# Fitting a minibinder to a greasy patch among charges

A protein surface that mixes oily and charged side chains asks two things of a binder. Its hydrophobic groups need close-fitting cover, while its charges need either a partner or continued access to water. Our target, a plasmid stabilization protein from Methylosinus, poses this problem with a site where phenylalanine, valine and tyrosine lie among arginines.

The target sequence: MARLVVTKLAEADLAGILAGVASEAGVGTAEKYCARFESFFDRLSVYPESYPTRPSLGSHIRVGVVFPYLVIYRHDAAEDMIGVLRILHGRRDITRDLLRA

The starting design, a helical minibinder of 84 residues: MSKLLEAIKRFAENSKYGPPLSEEEYERYEKFIELYENGNLEEIDFDEFLDVTSEYDAVFYNAFTEEEGEDAFLAFMEALVEAN

Co-folded model of the target and the binder:
């Protein structure tokens, strides 16, 4: 299983998403999304290359999905490490600028 | 069988993308694909769709983007959100 690390930017992305969902749709719905993200991270650790690469965003950058959100991550196969870089709503333009720490 | 459903089978057969699909899970995908292809997005149970795709999300994403393209996938996501 790969080691998975969530960056500060991705942690903030996720926290904002869950807080917004709780405010707009209720705590129960936010808990469902929290569980779906946790399940996604667990599966990603087992299947780190299951999502396609996005070379336009950078070396080893891949884009996964927890509908309707996109999860931008890097998989370093040599180190068997996953870095979750951003978690964004699918309507946003995804550019290299969004990936800058 | 639709091309999208055939693609789902191909990706599900490769363990790189996740565990194999059960008959029940395949039937759930068939239902969603039929609704999608017929334009009946409002008939898709949103919670059921999220449960199905969350369990096998890489399979669905790769199959959909291979057959329709990523722009179409994003439009599909937007349309589902708007319909629900």
């Amino acid at each position: 299983m790969a080691r998975l690390v969530v960056t500060k930017l991705a942690e903030a992305d996720l926290a904002g998403i869950l807080a917004g969902v709780a405010s707009e749709a209720g705590v129960g719905t936010a808990e469902k999304y929290c569980a779906r993200f946790e399940s996604f991270f667990d599966r990603l650790s087992v299947y780190p290359e299951s999502y396609p690469t996005r070379p336009s965003l950078g070396s080893h950058i891949r884009v996964g999905v927890v509908f309707p959100y996109l999860v931008i991550y890097r998989h370093d196969a040599a180190e068997d490490m996953i870095g979750v870089l951003r978690i964004l709503h699918g309507r946003r333009d995804i550019t290299r600028d969004l990936l800058r720490a | 069988m639709s091309k999208l459903l055939e693609a789902i089978k191909r990706f599900a057969e490769n363990s790189k993308y996740g565990p194999p699909l059960s008959e029940e899970e395949y039937e759930r995908y068939e239902k969603f694909i039929e609704l999608y292809e017929n334009g009946n997005l409002e008939e898709i149970d949103f919670d059921e769709f999220l449960d199905v795709t969350s369990e096998y999300d890489a399979v669905f994403y790769n199959a959909f983007t291979e057959e329709e393209g990523e722009d179409a996938f994003l439009a599909f996501m937007e349309a589902l959100v708007e319909a629900n």

All structures and binding outcomes here are model predictions, and experiments might show something different.

At the start, the binder's third and fifth helices gather around target F67, while its fourth lies along target S50, Y51, P52 and V65. A binder loop, including K16, Y17 and P19, meets target Y47, E49 and S50. Binder D57 and E70 form salt bridges with target R43 and R54, respectively.

Each round mutates the running best, initially this starting design. Mutations are always in the binder, and target residues are labelled as such.

## Round 1: S54→D + E55→P + D57→A

In terms of predicted binding, this trio is an improvement over the running best. At the end of helix 3, D54 keeps serine's backbone hydrogen bond to target R43 and adds a salt bridge with target R36. A57 gives up the bridge to target R43 and only grazes target Y51 and V65, while P55, like the glutamate before it, hardly meets the target. Binder F76 also gains contact with target F67.

Moving the carboxylate may pair it more favorably and take a charge away from hydrophobic surface. All three mutations are carried forward.

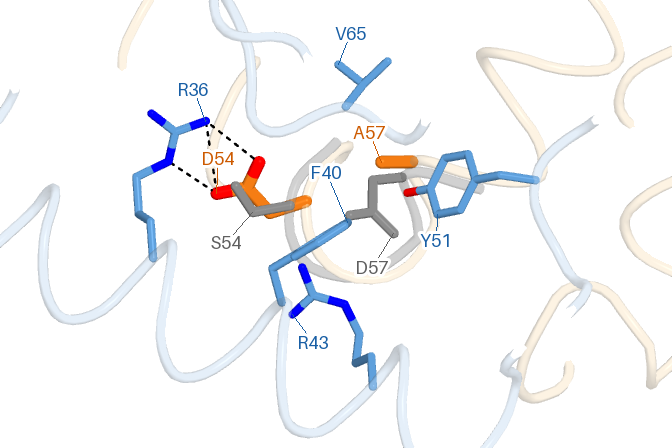
D57→A and S54→D near target R36, R43, Y51 and V65, with old side chains in gray, new ones in orange and target residues in blue. Only one of the repeated predictions is pictured each time, with dashes for its possible hydrogen bonds; the text goes by what most predictions agree on, which may be fewer bonds.

## Round 2: F46→Y + D54→S

The predicted effect of this pair on binding is strongly negative. Y46, in helix 3, rests against target F67 just as phenylalanine did. S54, however, loses both the salt bridge to target R36 and the backbone hydrogen bond to target R43. That makes the serine the likelier culprit, and neither change is kept.

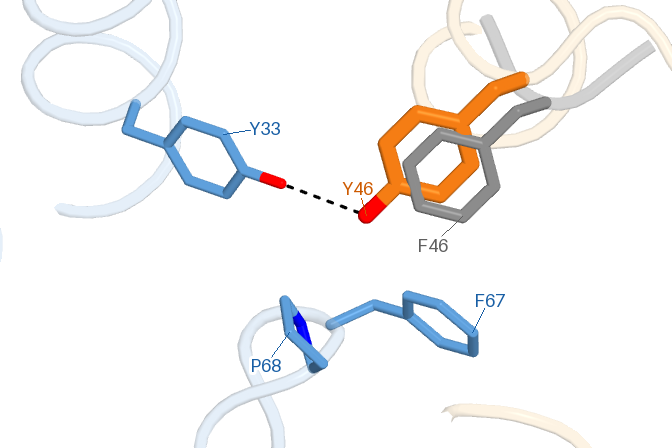
F46→Y beside target Y33, F67 and P68.

## Round 3: Y29→F + F46→Y

With these two in place, the binder is predicted to outbind the running best. F29, in helix 2, makes no lasting contact with the target, and Y46 preserves the contact with target F67, so the interface does not explain the gain. Tyrosine is evidently acceptable at 46, which adds to the suspicion that losing D54 drove round 2. Both mutations stay.

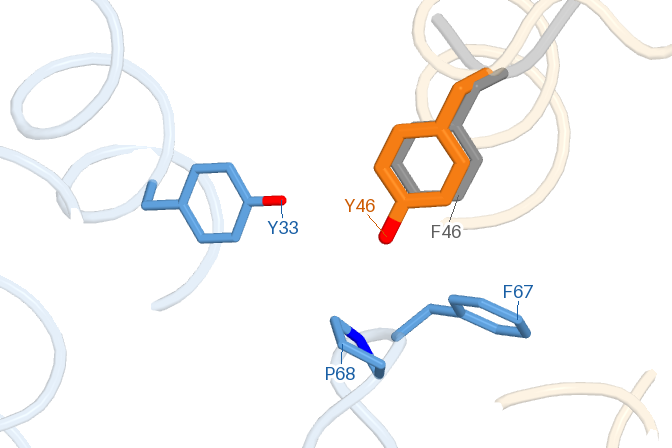
F46→Y with target Y33, F67 and P68 around it.

## Round 4: K16→G + L50→A

Here, modelled binding comes out much weaker than for the running best. Glycine removes the loop side chain that lay against target E49. In helix 3, L50 spanned target R36 and F67, whereas alanine only brushes the arginine. Y46 gains hydrogen bonds to target Y33 and the backbone of target F67, but these apparently cannot make up for the lost packing. The pair is dropped.

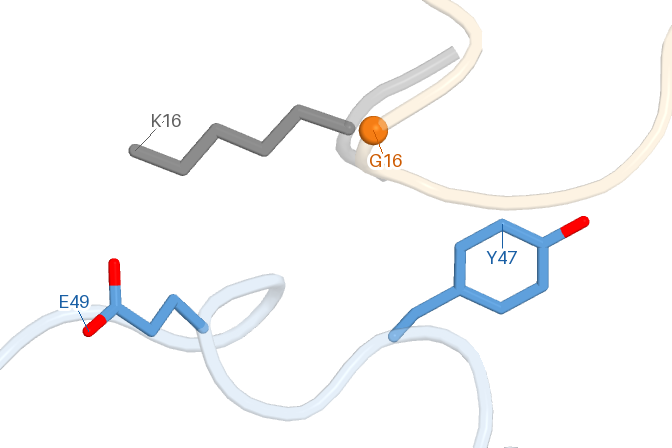
K16→G near target Y47 and E49.

## Round 5: S15→L + L80→K

For predicted binding, this pair is a large step backward, and the model cannot place the binder reliably. Loop residue S15 had only skimmed target Y47, while L80 in helix 5 helped cover target F67. Putting a charge into that hydrophobic cover is a plausible cause, though there is no dependable structure to check. The running best stands.

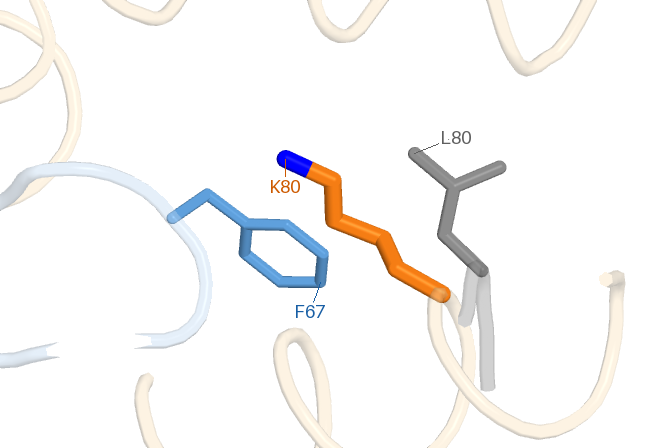
L80→K and target F67.

## Round 6: K16→E + L50→M + P55→R

The computed effect on binding is sharply negative. E16 loses the contact with target E49, perhaps because like charges repel. M50 still leans on target R36 but no longer on target F67, although binder V81 picks up contact with that ring. R55 hardly engages target R43. As in round 4, contacts at 16 and 50 are lost together, so their costs cannot be separated. Nothing is kept.

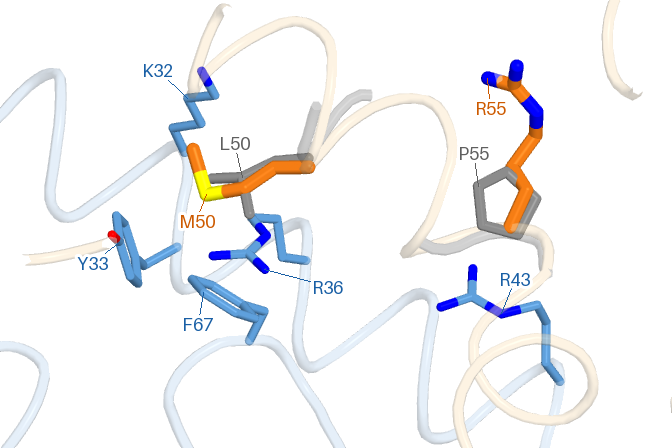
L50→M and P55→R near target Y33, R36, R43 and F67.

## Round 7: F49→N + A57→V + N62→D

With these three, the binder is expected to fall far short of the running best, and no trustworthy bound arrangement emerges. F49 had covered target F67, a job that small, polar asparagine suits poorly. N62 had hydrogen-bonded to the backbone of target S50, and aspartate lacks its side-chain donor. Valine adds branching near target Y51 and V65. Any of these could matter, and all are discarded.

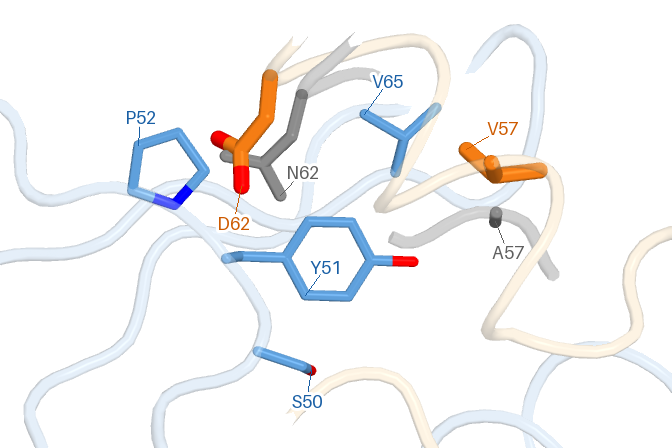
N62→D and A57→V near target S50, Y51, P52 and V65.

## Round 8: L5→F + I8→L

With this pair, predicted binding comes out stronger than for the running best. Both positions lie in helix 1, and neither has a persistent target contact before or after. Better packing within the binder is one possibility, but the contacts offer no explanation. Both are carried forward.

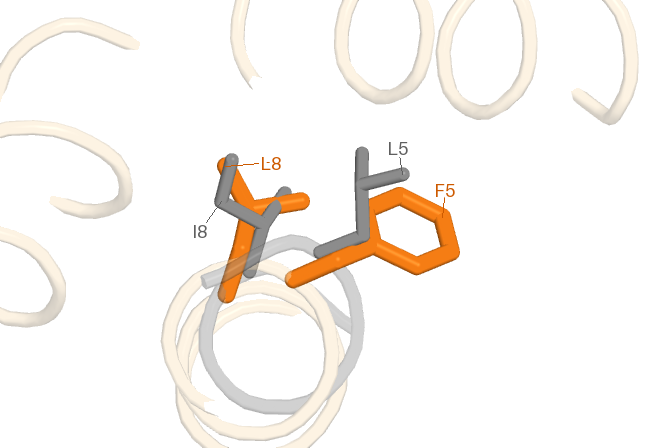
L5→F and I8→L, with no target residue close enough to draw.

## Round 9: D54→E + A58→L + N62→Q + M77→V

In predicted binding, this set is a major step back, with no reliable placement on the target. It disturbs the salt bridge from D54 to target R36, the fit of A58 against target S50 and Y51, the hydrogen bond from N62 to target S50, and the contact of M77 with target F67 and P68. Even chemically similar replacements change a side chain's reach, which may matter here. The set is rejected.

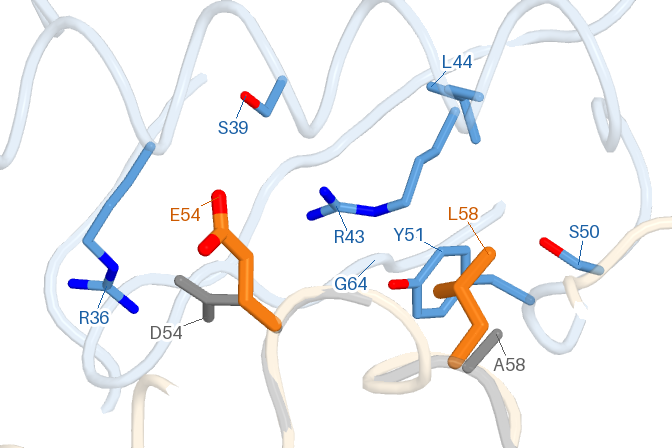
A58→L and D54→E, laid onto the earlier design's pose, near target R36, R43, S50 and Y51.

## Round 10: K16→L + A57→W

The modelled effect on binding is strongly negative. L16 only grazes the target loop where lysine lay against E49. In helix 4, W57 reaches target Y51, V65 and F67, far more than alanine did. Yet binder Y61 loses target Y51, L74 loses target G90, and E78 loses its salt bridge to target R91. The big ring may be wedging the surfaces apart. Neither mutation stays.

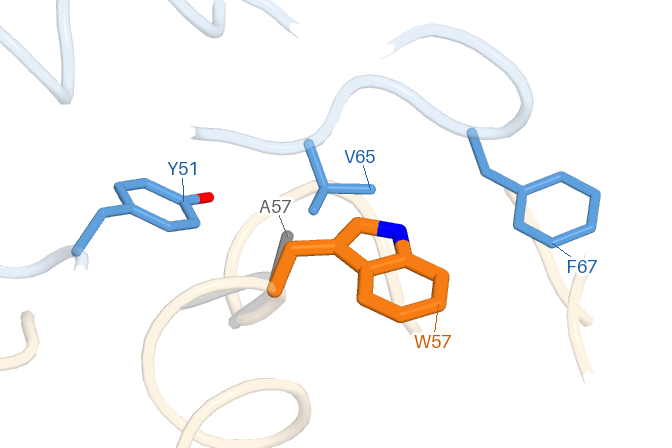
A57→W among target Y51, V65 and F67.

## Round 11: P55→I + M77→I

With two new isoleucines, the binder is predicted to underperform the running best by a wide margin. I55 remains marginal to target R43, I77 still meets target F67 and P68, and binder D54 even gains packing against target R36. These contacts do not explain the loss. Proline's rigidity or methionine's flexible shape may matter, and both are retained.

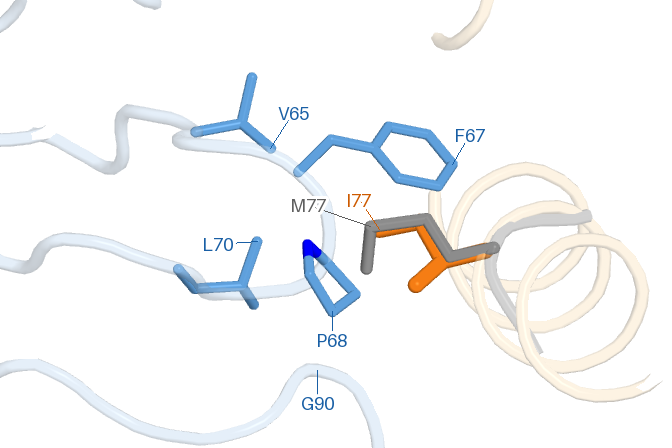
M77→I near target V65, F67, P68 and L70.

## Round 12: K9→R + S15→P + L35→F + Y56→H

With these four, computed binding comes out stronger than for the running best. Position 9 in helix 1, 35 in helix 2 and 56 in a loop make no sustained target contact in either form. P15 skims target Y47 as serine did. Any benefit is probably indirect, and no single mutation can take the credit. All four join the running best.

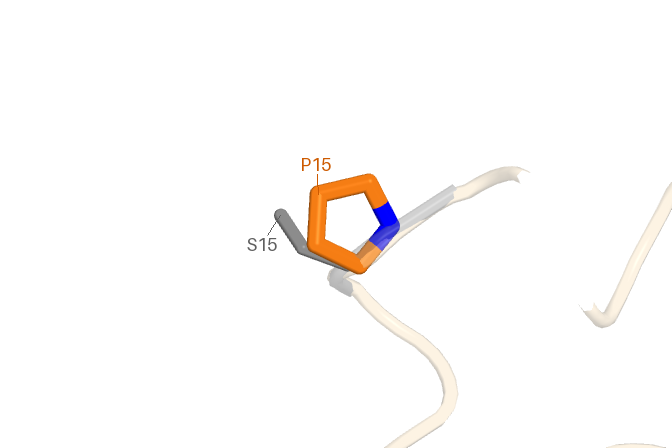
S15→P, with no target residue near enough to show.

## Round 13: G18→F + P55→N + A57→F

In terms of predicted binding, this trio is a big step backward. Each new side chain finds a partner: F18 lies against target S50, N55 hydrogen-bonds to target R43, and F57 meets target V65. However, binder Y46 and F49 come off target F67, which L74 and E78 now touch, and Y17 shifts from target S50 to E49. The added bulk seems to push the binder into a poorer fit. The trio is dropped.

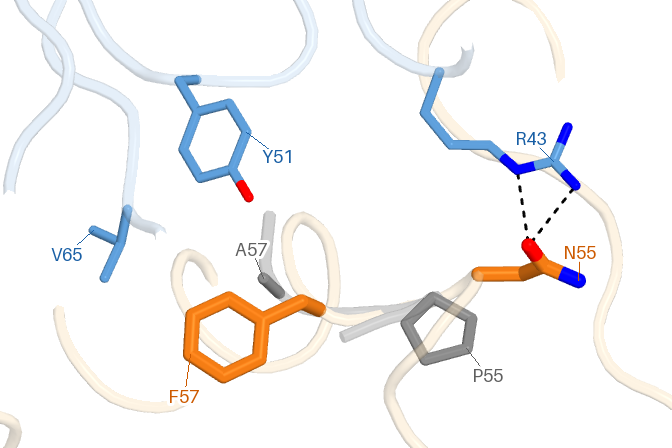
A57→F and P55→N near target R43, Y51 and V65.

## Round 14: K16→N + A57→E + A58→L + A75→D

The expected effect on binding is heavily negative, and the model finds no convincing way to seat the binder. K16 had met target E49, and A75 had only brushed target R91. The other two mutations enlarge neighboring alanines that face target Y51, so crowding there is a reasonable guess. None is kept.

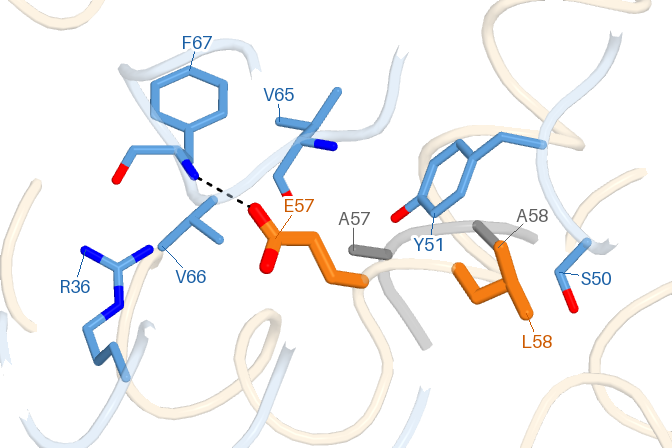
A57→E and A58→L near target S50, Y51, V65 and F67.

## Round 15: A12→G + P15→S

With this pair, the binder appears to match the running best in predicted binding. Position 12 in helix 1 stays clear of the target, S15 grazes target Y47 as proline did, and binder L74 gains contact with target L70. The tie suggests that proline was not essential to the gain in round 12. The running best keeps A12 and P15.

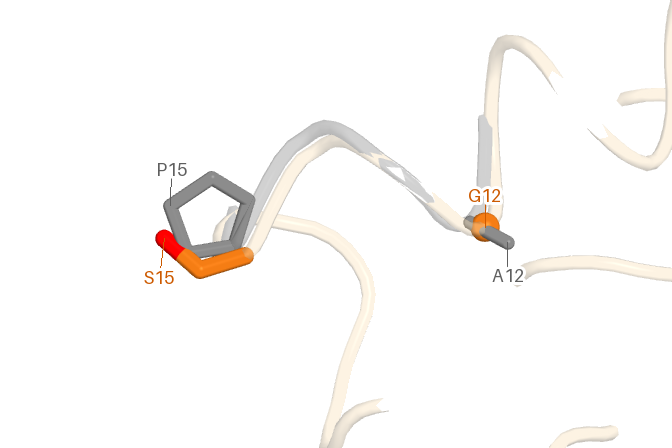
P15→S and A12→G, with no target residue within drawing range.

## Round 16: A57→E + N62→H + F73→V

Predicted binding comes out far weaker than for the running best. E57 forms a salt bridge with target R43, hydrogen-bonds to target Y51 and touches target V65. H62 keeps the bond to the backbone of target S50 and adds contact with target P52.

But V73 loses phenylalanine's hold on target V65, and A58 loses its backbone hydrogen bond to target Y51. Binder F49 and L50 leave target F67 as L74 and E78 move in. The new polar contacts apparently do not repay the disrupted packing, and the set is discarded.

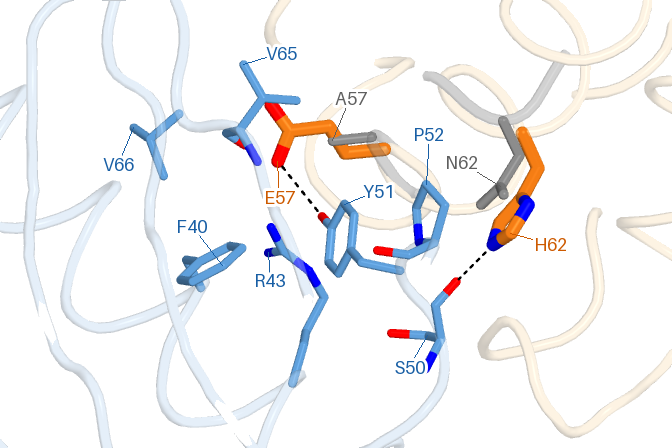
A57→E and N62→H near target R43, S50, Y51, P52 and V65.

## Round 17: Y17→W + F49→S + D54→E + A58→R

For modelled binding, these four are a severe step backward, leaving the binder's position uncertain. The original residues all had partners: Y17 with target S50, F49 with target F67, D54 with target R36 and R43, and A58 with target S50 and Y51. Removing a ring from the hydrophobic patch while enlarging a closely fitted alanine could hurt twice over. The running best is unchanged.

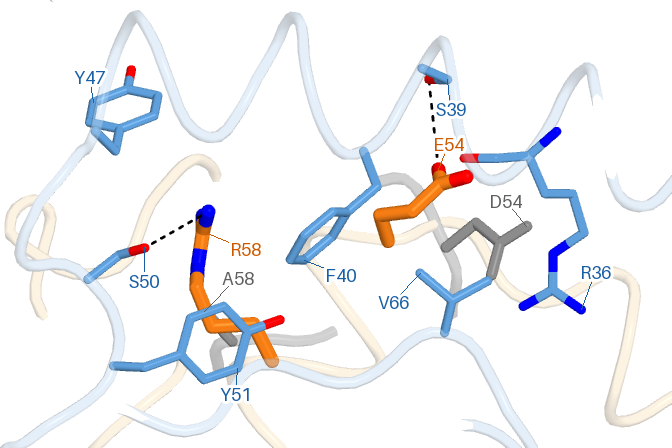
D54→E and A58→R near target R36, Y47, S50 and Y51.

## Round 18: P15→K + K16→P

The predicted effect of swapping these neighbors is negative. K15 makes no lasting target contact, and P16 only brushes target Y47, leaving target E49 without its former partner. Lysine seems to be useful specifically at 16, although moving the proline could also reshape the loop. The swap is not kept.

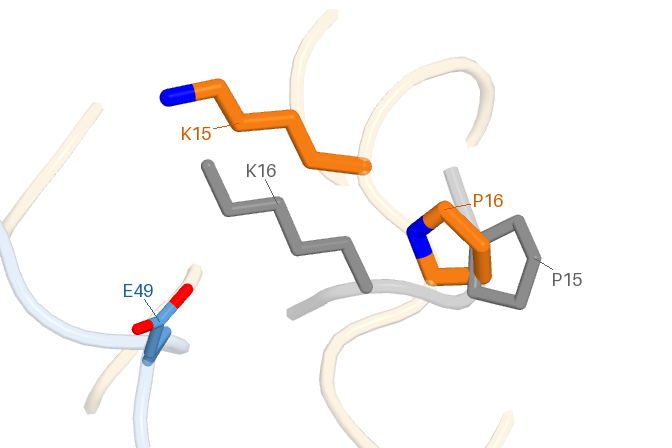
K16→P and P15→K near target E49.

## Round 19: K16→Y + A57→Y

With these tyrosines, the binder is predicted to lag far behind the running best. Y16 keeps contact with target E49 and adds a hydrogen bond to it, while Y57 reaches target V65. Yet binder Y46, F49 and L50 all lose target F67, with E78 touching it instead. The resemblance to round 13 suggests that a ring at 57 displaces helix 3. Both are rejected.

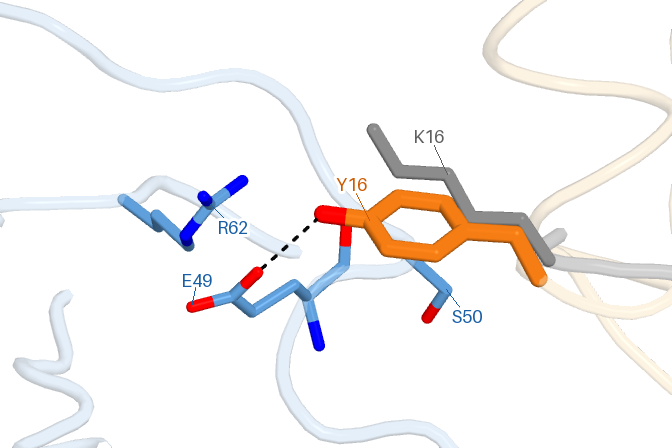
K16→Y near target E49, S50 and R62.

## The best design

The overall best is the design from round 12, which also carries the mutations of rounds 1, 3 and 8. It is predicted to bind far better than the start, and the model places it on the target with confidence.

Its sequence: MSKLFEALRRFAENPKYGPPLSEEEYERFEKFIEFYENGNLEEIDYDEFLDVTDPHAAVFYNAFTEEEGEDAFLAFMEALVEAN

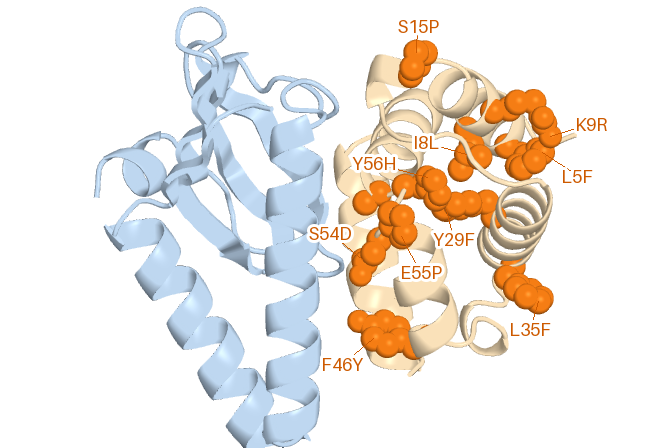
The whole final complex, with the target in pale blue, the binder in pale orange and side chains that differ from the start as orange spheres.

## What this target wants

The predictions favor a hydrophobic enclosure for target F67, built from aromatic Y46, F49 and F76 and aliphatic L50, M77 and L80. Beside it, binder Y61 and F73 cover target V65, V81 meets target P68, and L74 lies against target G90 and R91.

Around that core, they favor acids facing arginines: D54 with target R36, E70 with target R54 and E78 with target R91. Binder N62 supplies a hydrogen bond to the backbone of target S50, and K16, Y17 and P19 fit the target's Y47 to S50 loop. Near target Y51, small side chains are preferred, with alanine at both 57 and 58.

They disfavor bulk at those alanines, small or polar replacements around target F67, and losing D54, K16 or P55. Since every round combined mutations, these preferences are inferences. Still, new contacts repeatedly accompany weaker predicted binding when established ones are lost, while several gains come from changes with little or no direct contact. The predictions favor preserving the fit around target F67 and refining the binder that supports it.